The starting design was an 89-residue minibinder that laid its second and third helices against a helical face of the target, a DUF465 domain-containing protein.

Target: MATEDPGKIAAQLVELRVEHRDLDEAIARLAADRGADELTLKRLKKRKLRIKDMITALESRLIPDLDA

Starting binder: SEEEVERLARELEELLREFERLLREFERRAGADTPAAVALERALRKLEEALRRVKREEKSAREKADILRRLISEVRQFIRIIRVLLRMQ

Here is the predicted structure of the unmutated complex.
């Protein structure tokens, strides 16, 4: 059954937003490190973008008042 | 300005208290060990630590204000999510 459970979607949104914040902090710390591995930094930025896309997709499937 | 940083920090503190109040209400209605409640608890703790970090960092008032505005936006998004969850209970 392909039924969307709004509670499950909200839980997924929370987890994705936590991961997005964690990546934002990790990227900032790594970017400030003089020995920072540029490939690792690019990988973290790419994952952050992917998580943002996932958040956007899930928000469009949840009740619209989350868009406020 | 340093006045704006203080205002934003107090606003964020108030929002974090509201986040926690709403989370406790959701936990009471739905259970504290549900996936949403567990994830929201983690989010609350991380945002509280982010506020503590801003307070101790040696950054300009402008930089601190920018960080605080982002945190406020993030906390408001979590509050909206909890309110949606509560309406479904």
């Amino acid at each position: 059954m392909a039924t969307e459970d709004p509670g499950k979607i909200a839980a997924q949104l929370v987890e994705l937003r936590v991961e997005h914040r964690d990546l934002d902090e990790a990227i900032a710390r790594l970017a400030a490190d003089r020995g920072a591995d540029e490939l690792t930094l690019k990988r973290l930025k790419k994952r952050k973008l992917r998580i943002k896309d996932m958040i956007t997709a899930l928000e469009s499937r949840l009740i619209p008042d989350l868009d406020a | 300005s340093e006045e704006e940083v203080e205002r934003l920090a107090r606003e964020l503190e108030e929002l974090l208290r509201e986040f926690e109040r709403l989370l406790r209400e959701f936990e009471r209605r739905a259970g504290a060990d549900t996936p949403a409640a567990v994830a929201l608890e983690r989010a609350l703790r991380k945002l509280e630590e982010a506020l503590r970090r801003v307070k101790r960092e040696e950054k300009s008032a402008r930089e601190k204000a920018d960080i605080l505005r982002r945190l406020i936006s993030e906390v408001r998004q979590f509050i909206r999510i909890i309110r949606v969850l509560l309406r479904m209970q």

Binder Leu40, Phe78, Ile81 and Leu85 covered a hydrophobic strip formed by target Ala10, Val14 and Val18. Nearby, binder Lys46, Arg70 and Glu74 formed salt bridges with target Asp22, Asp24 and Arg21, respectively. All structures and binding effects here are computed estimates, not measurements. Each variant was built on the baseline, the best design up to that point.

## Variant 1: positions 81 and 85

Binder Ile81 and Leu85, both resting on target Ala10, went to Tyr. The result was a predicted loss, with no reliable binding pose. Two bulky rings may have been too much for that spot.

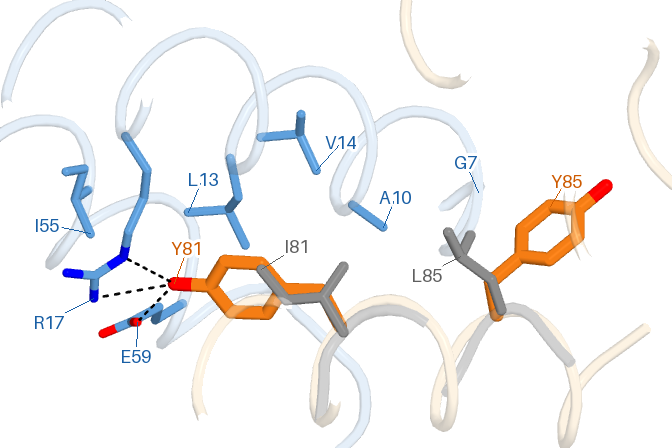
Ile81 to Tyr and Leu85 to Tyr near target Ala10 and Val14, with old side chains gray, new ones orange and target residues blue. These views use one predicted model apiece and draw its polar contacts as dashes; the text counts only contacts that most of the models share.

## Variant 2: position 84

The edit was Val84 to Ile, where the valine had touched target Ile63. It brought a predicted gain and became the baseline. Isoleucine met target Leu62, and its extra carbon probably improved hydrophobic packing, although binder Arg70 lost its bridge to target Asp24.

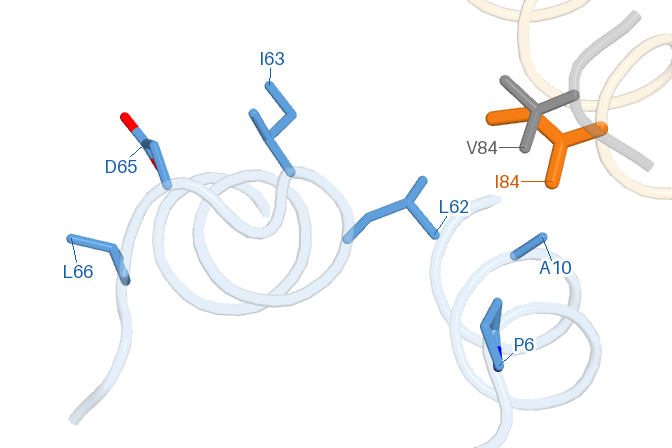
Val84 to Ile beside target Leu62 and Ile63.

## Variant 3: positions 70 and 78

Arg70 to Lys changed a residue now without a steady partner, while Phe78 to Ala removed a ring lying on target Val14, Arg17 and Val18. A large predicted loss followed, and the complex could not be modelled confidently. Alanine plausibly left a central gap, though neither edit was tested alone.

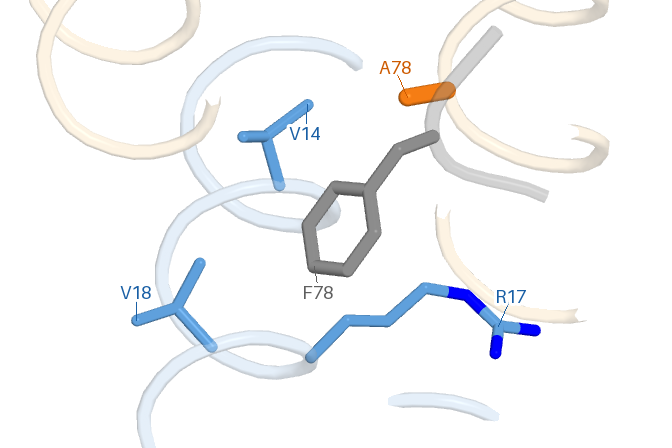
Phe78 to Ala opposite target Val14, Arg17 and Val18.

## Variant 4: position 50

Ala50 to Asp put a charge on helix 2, where alanine had grazed target Arg21. This was a predicted loss. Aspartate bridged to Arg21 but sat near target Glu25, and binder Lys46 lost packing against target Asp22. Repulsion may have outweighed the new bridge.

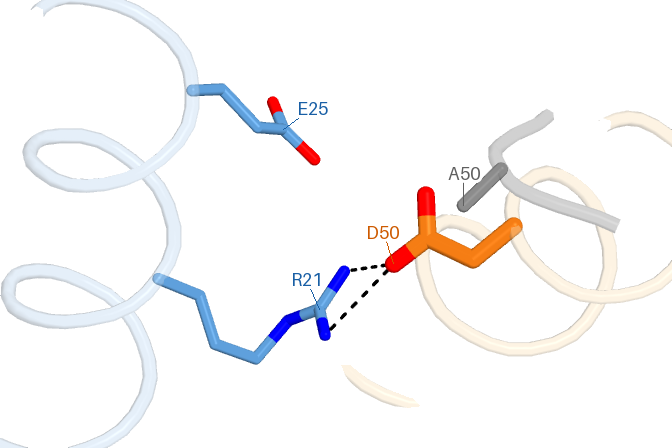
Ala50 to Asp near target Arg21 and Glu25.

## Variant 5: positions 50, 67 and 74

Ala50 to Asp returned, joined by Ile67 to Met and Glu74 to Leu. Ile67 had no regular target contact, while Glu74 had paired with target Arg21. Together they gave a predicted gain and were kept.

The pose shifted, bringing binder Pro35 and Ala36 onto target Lys8 and Gly7. Leu74 lay against target Arg17 and Arg21, whose hydrocarbon stems can suit a nonpolar partner, and Met67 brushed target Glu25. Asp50 took over the Arg21 bridge, though close to target Asp22. It may have been more useful without Glu74 competing, but the contributions could not be separated.

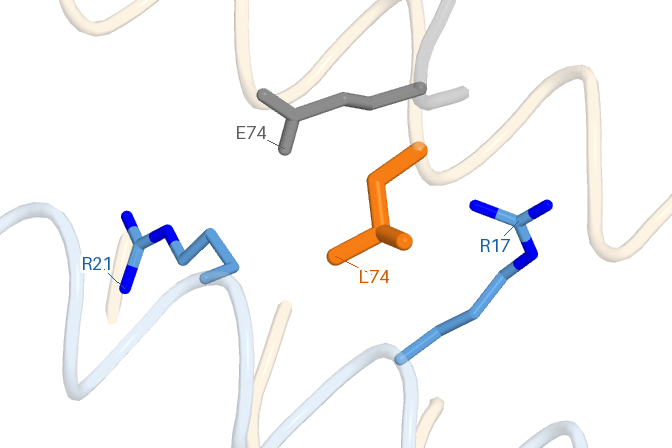
Glu74 to Leu against target Arg17 and Arg21.

## Variant 6: positions 40, 78 and 81

The edits were Leu40 to Val, Phe78 to Trp and Ile81 to Leu. All three old residues bordered target Val14, Ile81 only lightly. The predicted loss was large, and no convincing pose emerged. Reshaping several neighbors at once may have spoiled the fit around that valine.

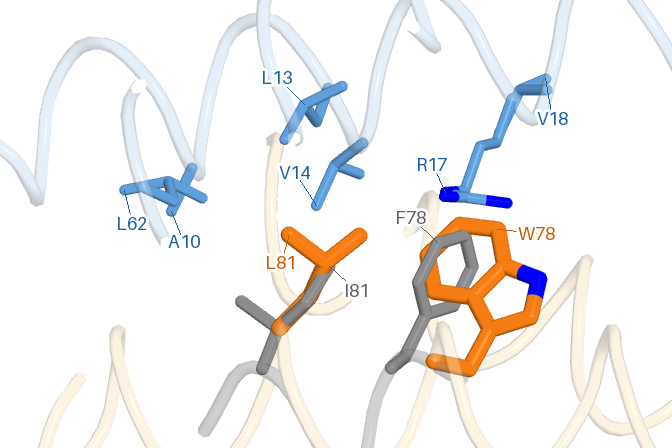
Phe78 to Trp and Ile81 to Leu around target Ala10, Val14 and Val18.

## Variant 7: position 78

Phe78 to Tyr added just a hydroxyl to the ring covering target Val14, Arg17 and Val18. It caused a large predicted loss. Tyrosine kept the first two contacts but lost Val18, suggesting that the site tolerated the extra length or polarity poorly.

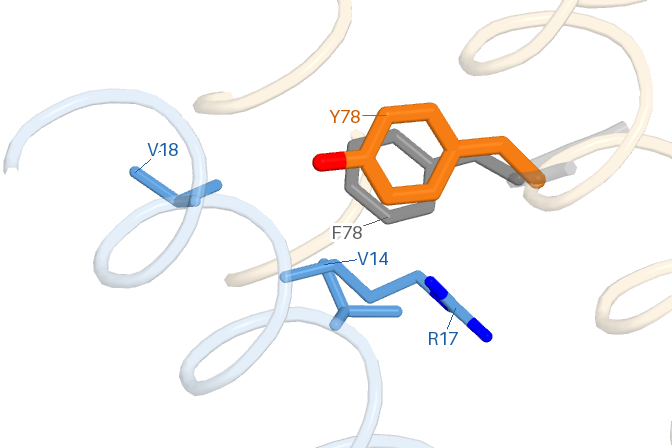
Phe78 to Tyr facing target Val14, Arg17 and Val18.

## Variant 8: positions 46 and 78

Lys46 to Glu reversed a charge that lay on target Val18 and paired with Asp22, while Phe78 to Trp enlarged the central ring. This meant a large predicted loss and an uncertain pose. Repulsion from target Asp22, crowding by tryptophan, or both could have been responsible.

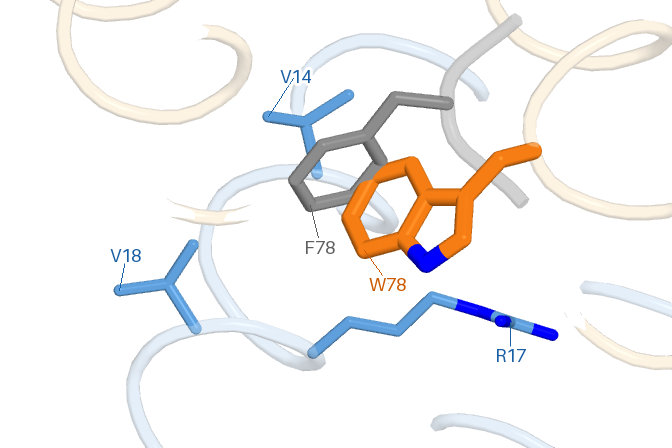
Phe78 to Trp beside target Val14, Arg17 and Val18.

## Variant 9: positions 39 and 77

Ala39 to His came with Gln77 to Lys. The alanine had nestled among target Ala11, Val14 and Glu15, and the glutamine had hydrogen-bonded to target Arg17. The pair produced a large predicted loss, without a dependable pose. Histidine may have been too big, and lysine would have faced another positive charge.

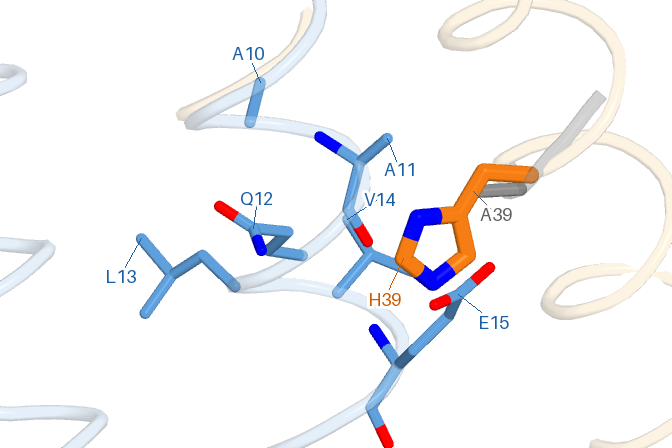
Ala39 to His near target Ala11, Val14 and Glu15, with the variant overlaid on the earlier design's pose.

## Variant 10: position 39

Ala39 to Val was tried alone, at the same site against target Ala11, Val14 and Glu15. A predicted loss resulted. Valine retained all three partners, so the contacts offered little explanation. The helices may have approached too closely for a branched side chain.

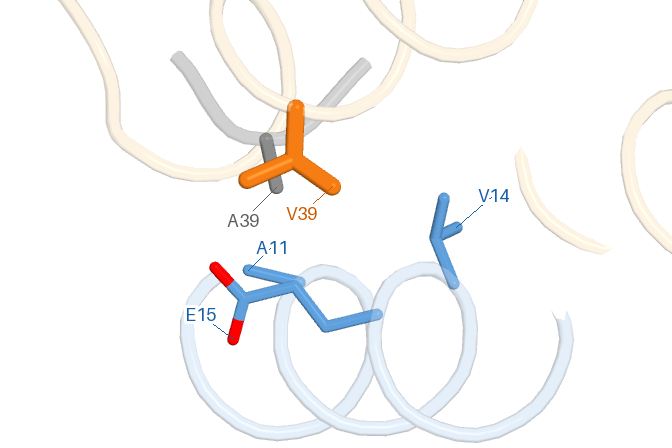
Ala39 to Val among target Ala11, Val14 and Glu15.

## Variant 11: position 85

Leu85 to Asn replaced a nonpolar contact with target Ala10. That single edit gave a large predicted loss and left the pose unresolved. An amide was probably a poor partner for a methyl group, which offers no hydrogen bonds.

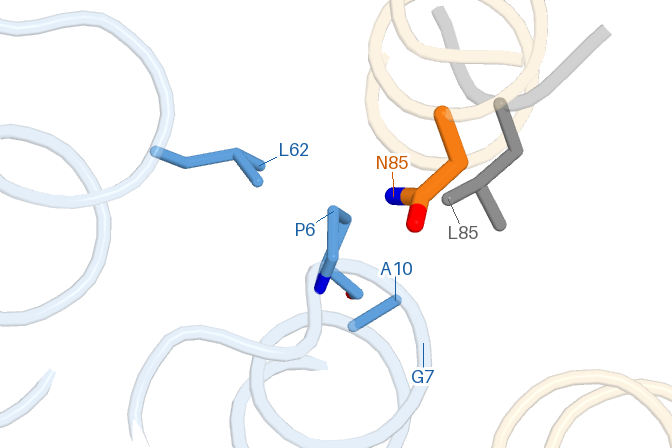
Leu85 to Asn near target Pro6, Gly7 and Ala10.

## Variant 12: positions 51 and 78

Leu51 to Phe altered a residue with no consistent target contact, and Phe78 to Leu shrank the one spanning target Val14, Arg17 and Val18. A predicted gain made this the baseline.

Leu78 packed only on Val14, Phe51 still had no partner, and binder Arg70 reached target Arg21 and bridged to Glu25. An aromatic ring at 78 was therefore not essential. Leucine may have let the helices settle better, but Phe51 could also have helped indirectly.

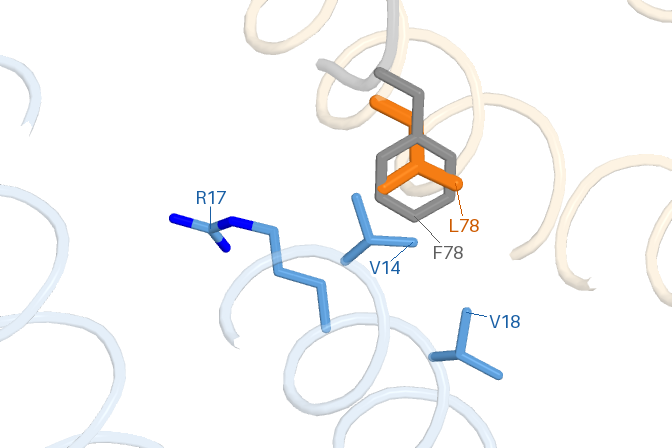
Phe78 to Leu opposite target Val14, Arg17 and Val18.

## Variant 13: positions 67, 74 and 85

This variant combined Met67 to Leu, Leu74 to Phe and Leu85 to Val. Met67 had skimmed target Glu25, Leu74 had covered target Arg17, Val18 and Arg21, and Leu85 had sat on target Ala10. The outcome was a large predicted loss.

Phe74 kept the same partners, but Leu67 had none and Val85 hardly reached target Pro6 and Ala10. Binder Pro35 also left target Lys8. Looser packing at that end was one possible cause.

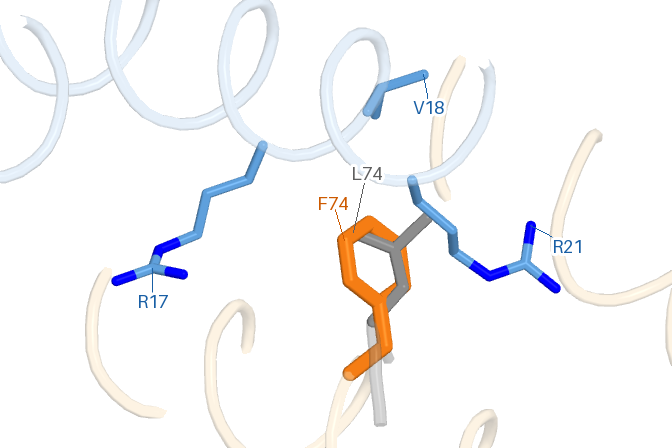
Leu74 to Phe against target Arg17, Val18 and Arg21.

## Variant 14: positions 40, 46 and 70

Leu40 to Ile changed a contact with target Val14. Lys46 to Gln and Arg70 to Gln neutralized the partners of target Asp22 and Glu25. The set led to a predicted loss.

Ile40 only grazed Val14, Gln46 hydrogen-bonded to Asp22, and Gln70 brushed target Arg21. A new bridge from binder Arg53 to Glu25 apparently did not make up for the combined changes.

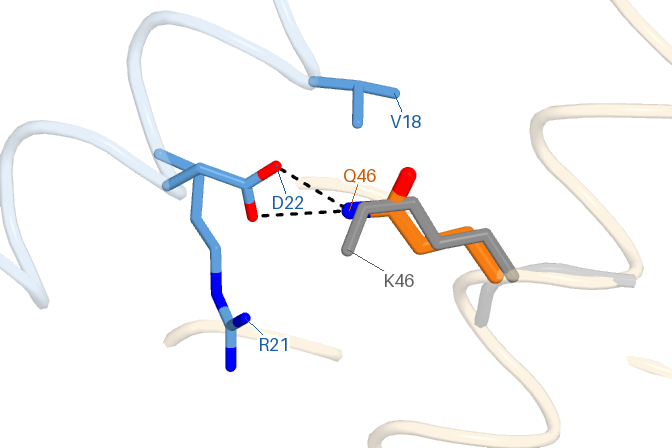
Lys46 to Gln near target Val18, Arg21 and Asp22.

## Variant 15: position 50

Asp50 to Thr removed a charge that paired with target Arg21 but lay near Asp22. It registered as a predicted loss. Threonine scarcely reached Arg21, and binder Arg70 lost packing contacts. With Leu74 present, the aspartate's bridge seemed worth the nearby repulsion.

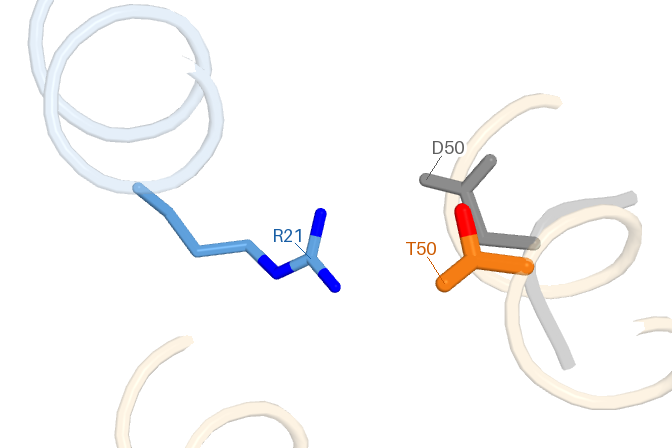
Asp50 to Thr beside target Arg21.

## Variant 16: positions 2, 14 and 47

Glu2 to Arg and Glu14 to Arg lay on binder helix 1, without lasting target contacts, while Leu47 to Ser replaced a residue that brushed target Arg21. The trio yielded a predicted gain and was retained.

None of the new side chains touched the target steadily. Binder Asp50 gained packing on Arg21 as Arg70 lost it, but the contacts did not clearly explain the gain.

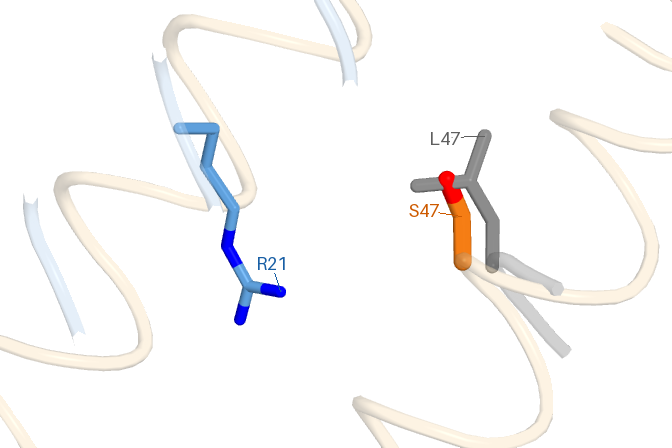
Leu47 to Ser near target Arg21.

## The resulting design

Variant 16 was the best overall, with a confidently modelled interface and a large predicted gain over the start.

Final binder: SREEVERLARELERLLREFERLLREFERRAGADTPAAVALERALRKSEEDFRRVKREEKSAREKADMLRRLISLVRQLIRIIRILLRMQ

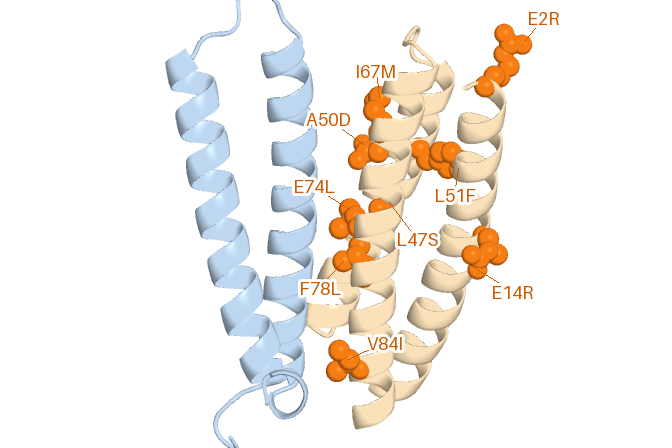
The final complex, with the target pale blue, the binder pale orange and side chains changed from the start as orange spheres.

## What the target wanted

The predictions favored medium-sized aliphatic side chains along the hydrophobic face. Binder Leu40, Leu78 and Ile81 surrounded target Val14, Leu85 covered target Ala10, Leu74 lay across target Val18 and two arginines, and Ile84 reached the target's Leu62 and Ile63 region. Position 39 did best as a small alanine.

Beside that core, they favored complementary polar pairs: binder Lys46 with target Asp22, Arg70 with Glu25, Gln77 with Arg17, and Asp50 with Arg21. Asp50 was favorable only after the combined edits that introduced Leu74.

The clearest things to avoid were tyrosine at 78, asparagine at 85 and extra bulk at 39. Tryptophan or alanine at 78, tyrosines at 81 and 85, and removal of the positive charge at 46 also accompanied predicted losses, but only alongside other edits.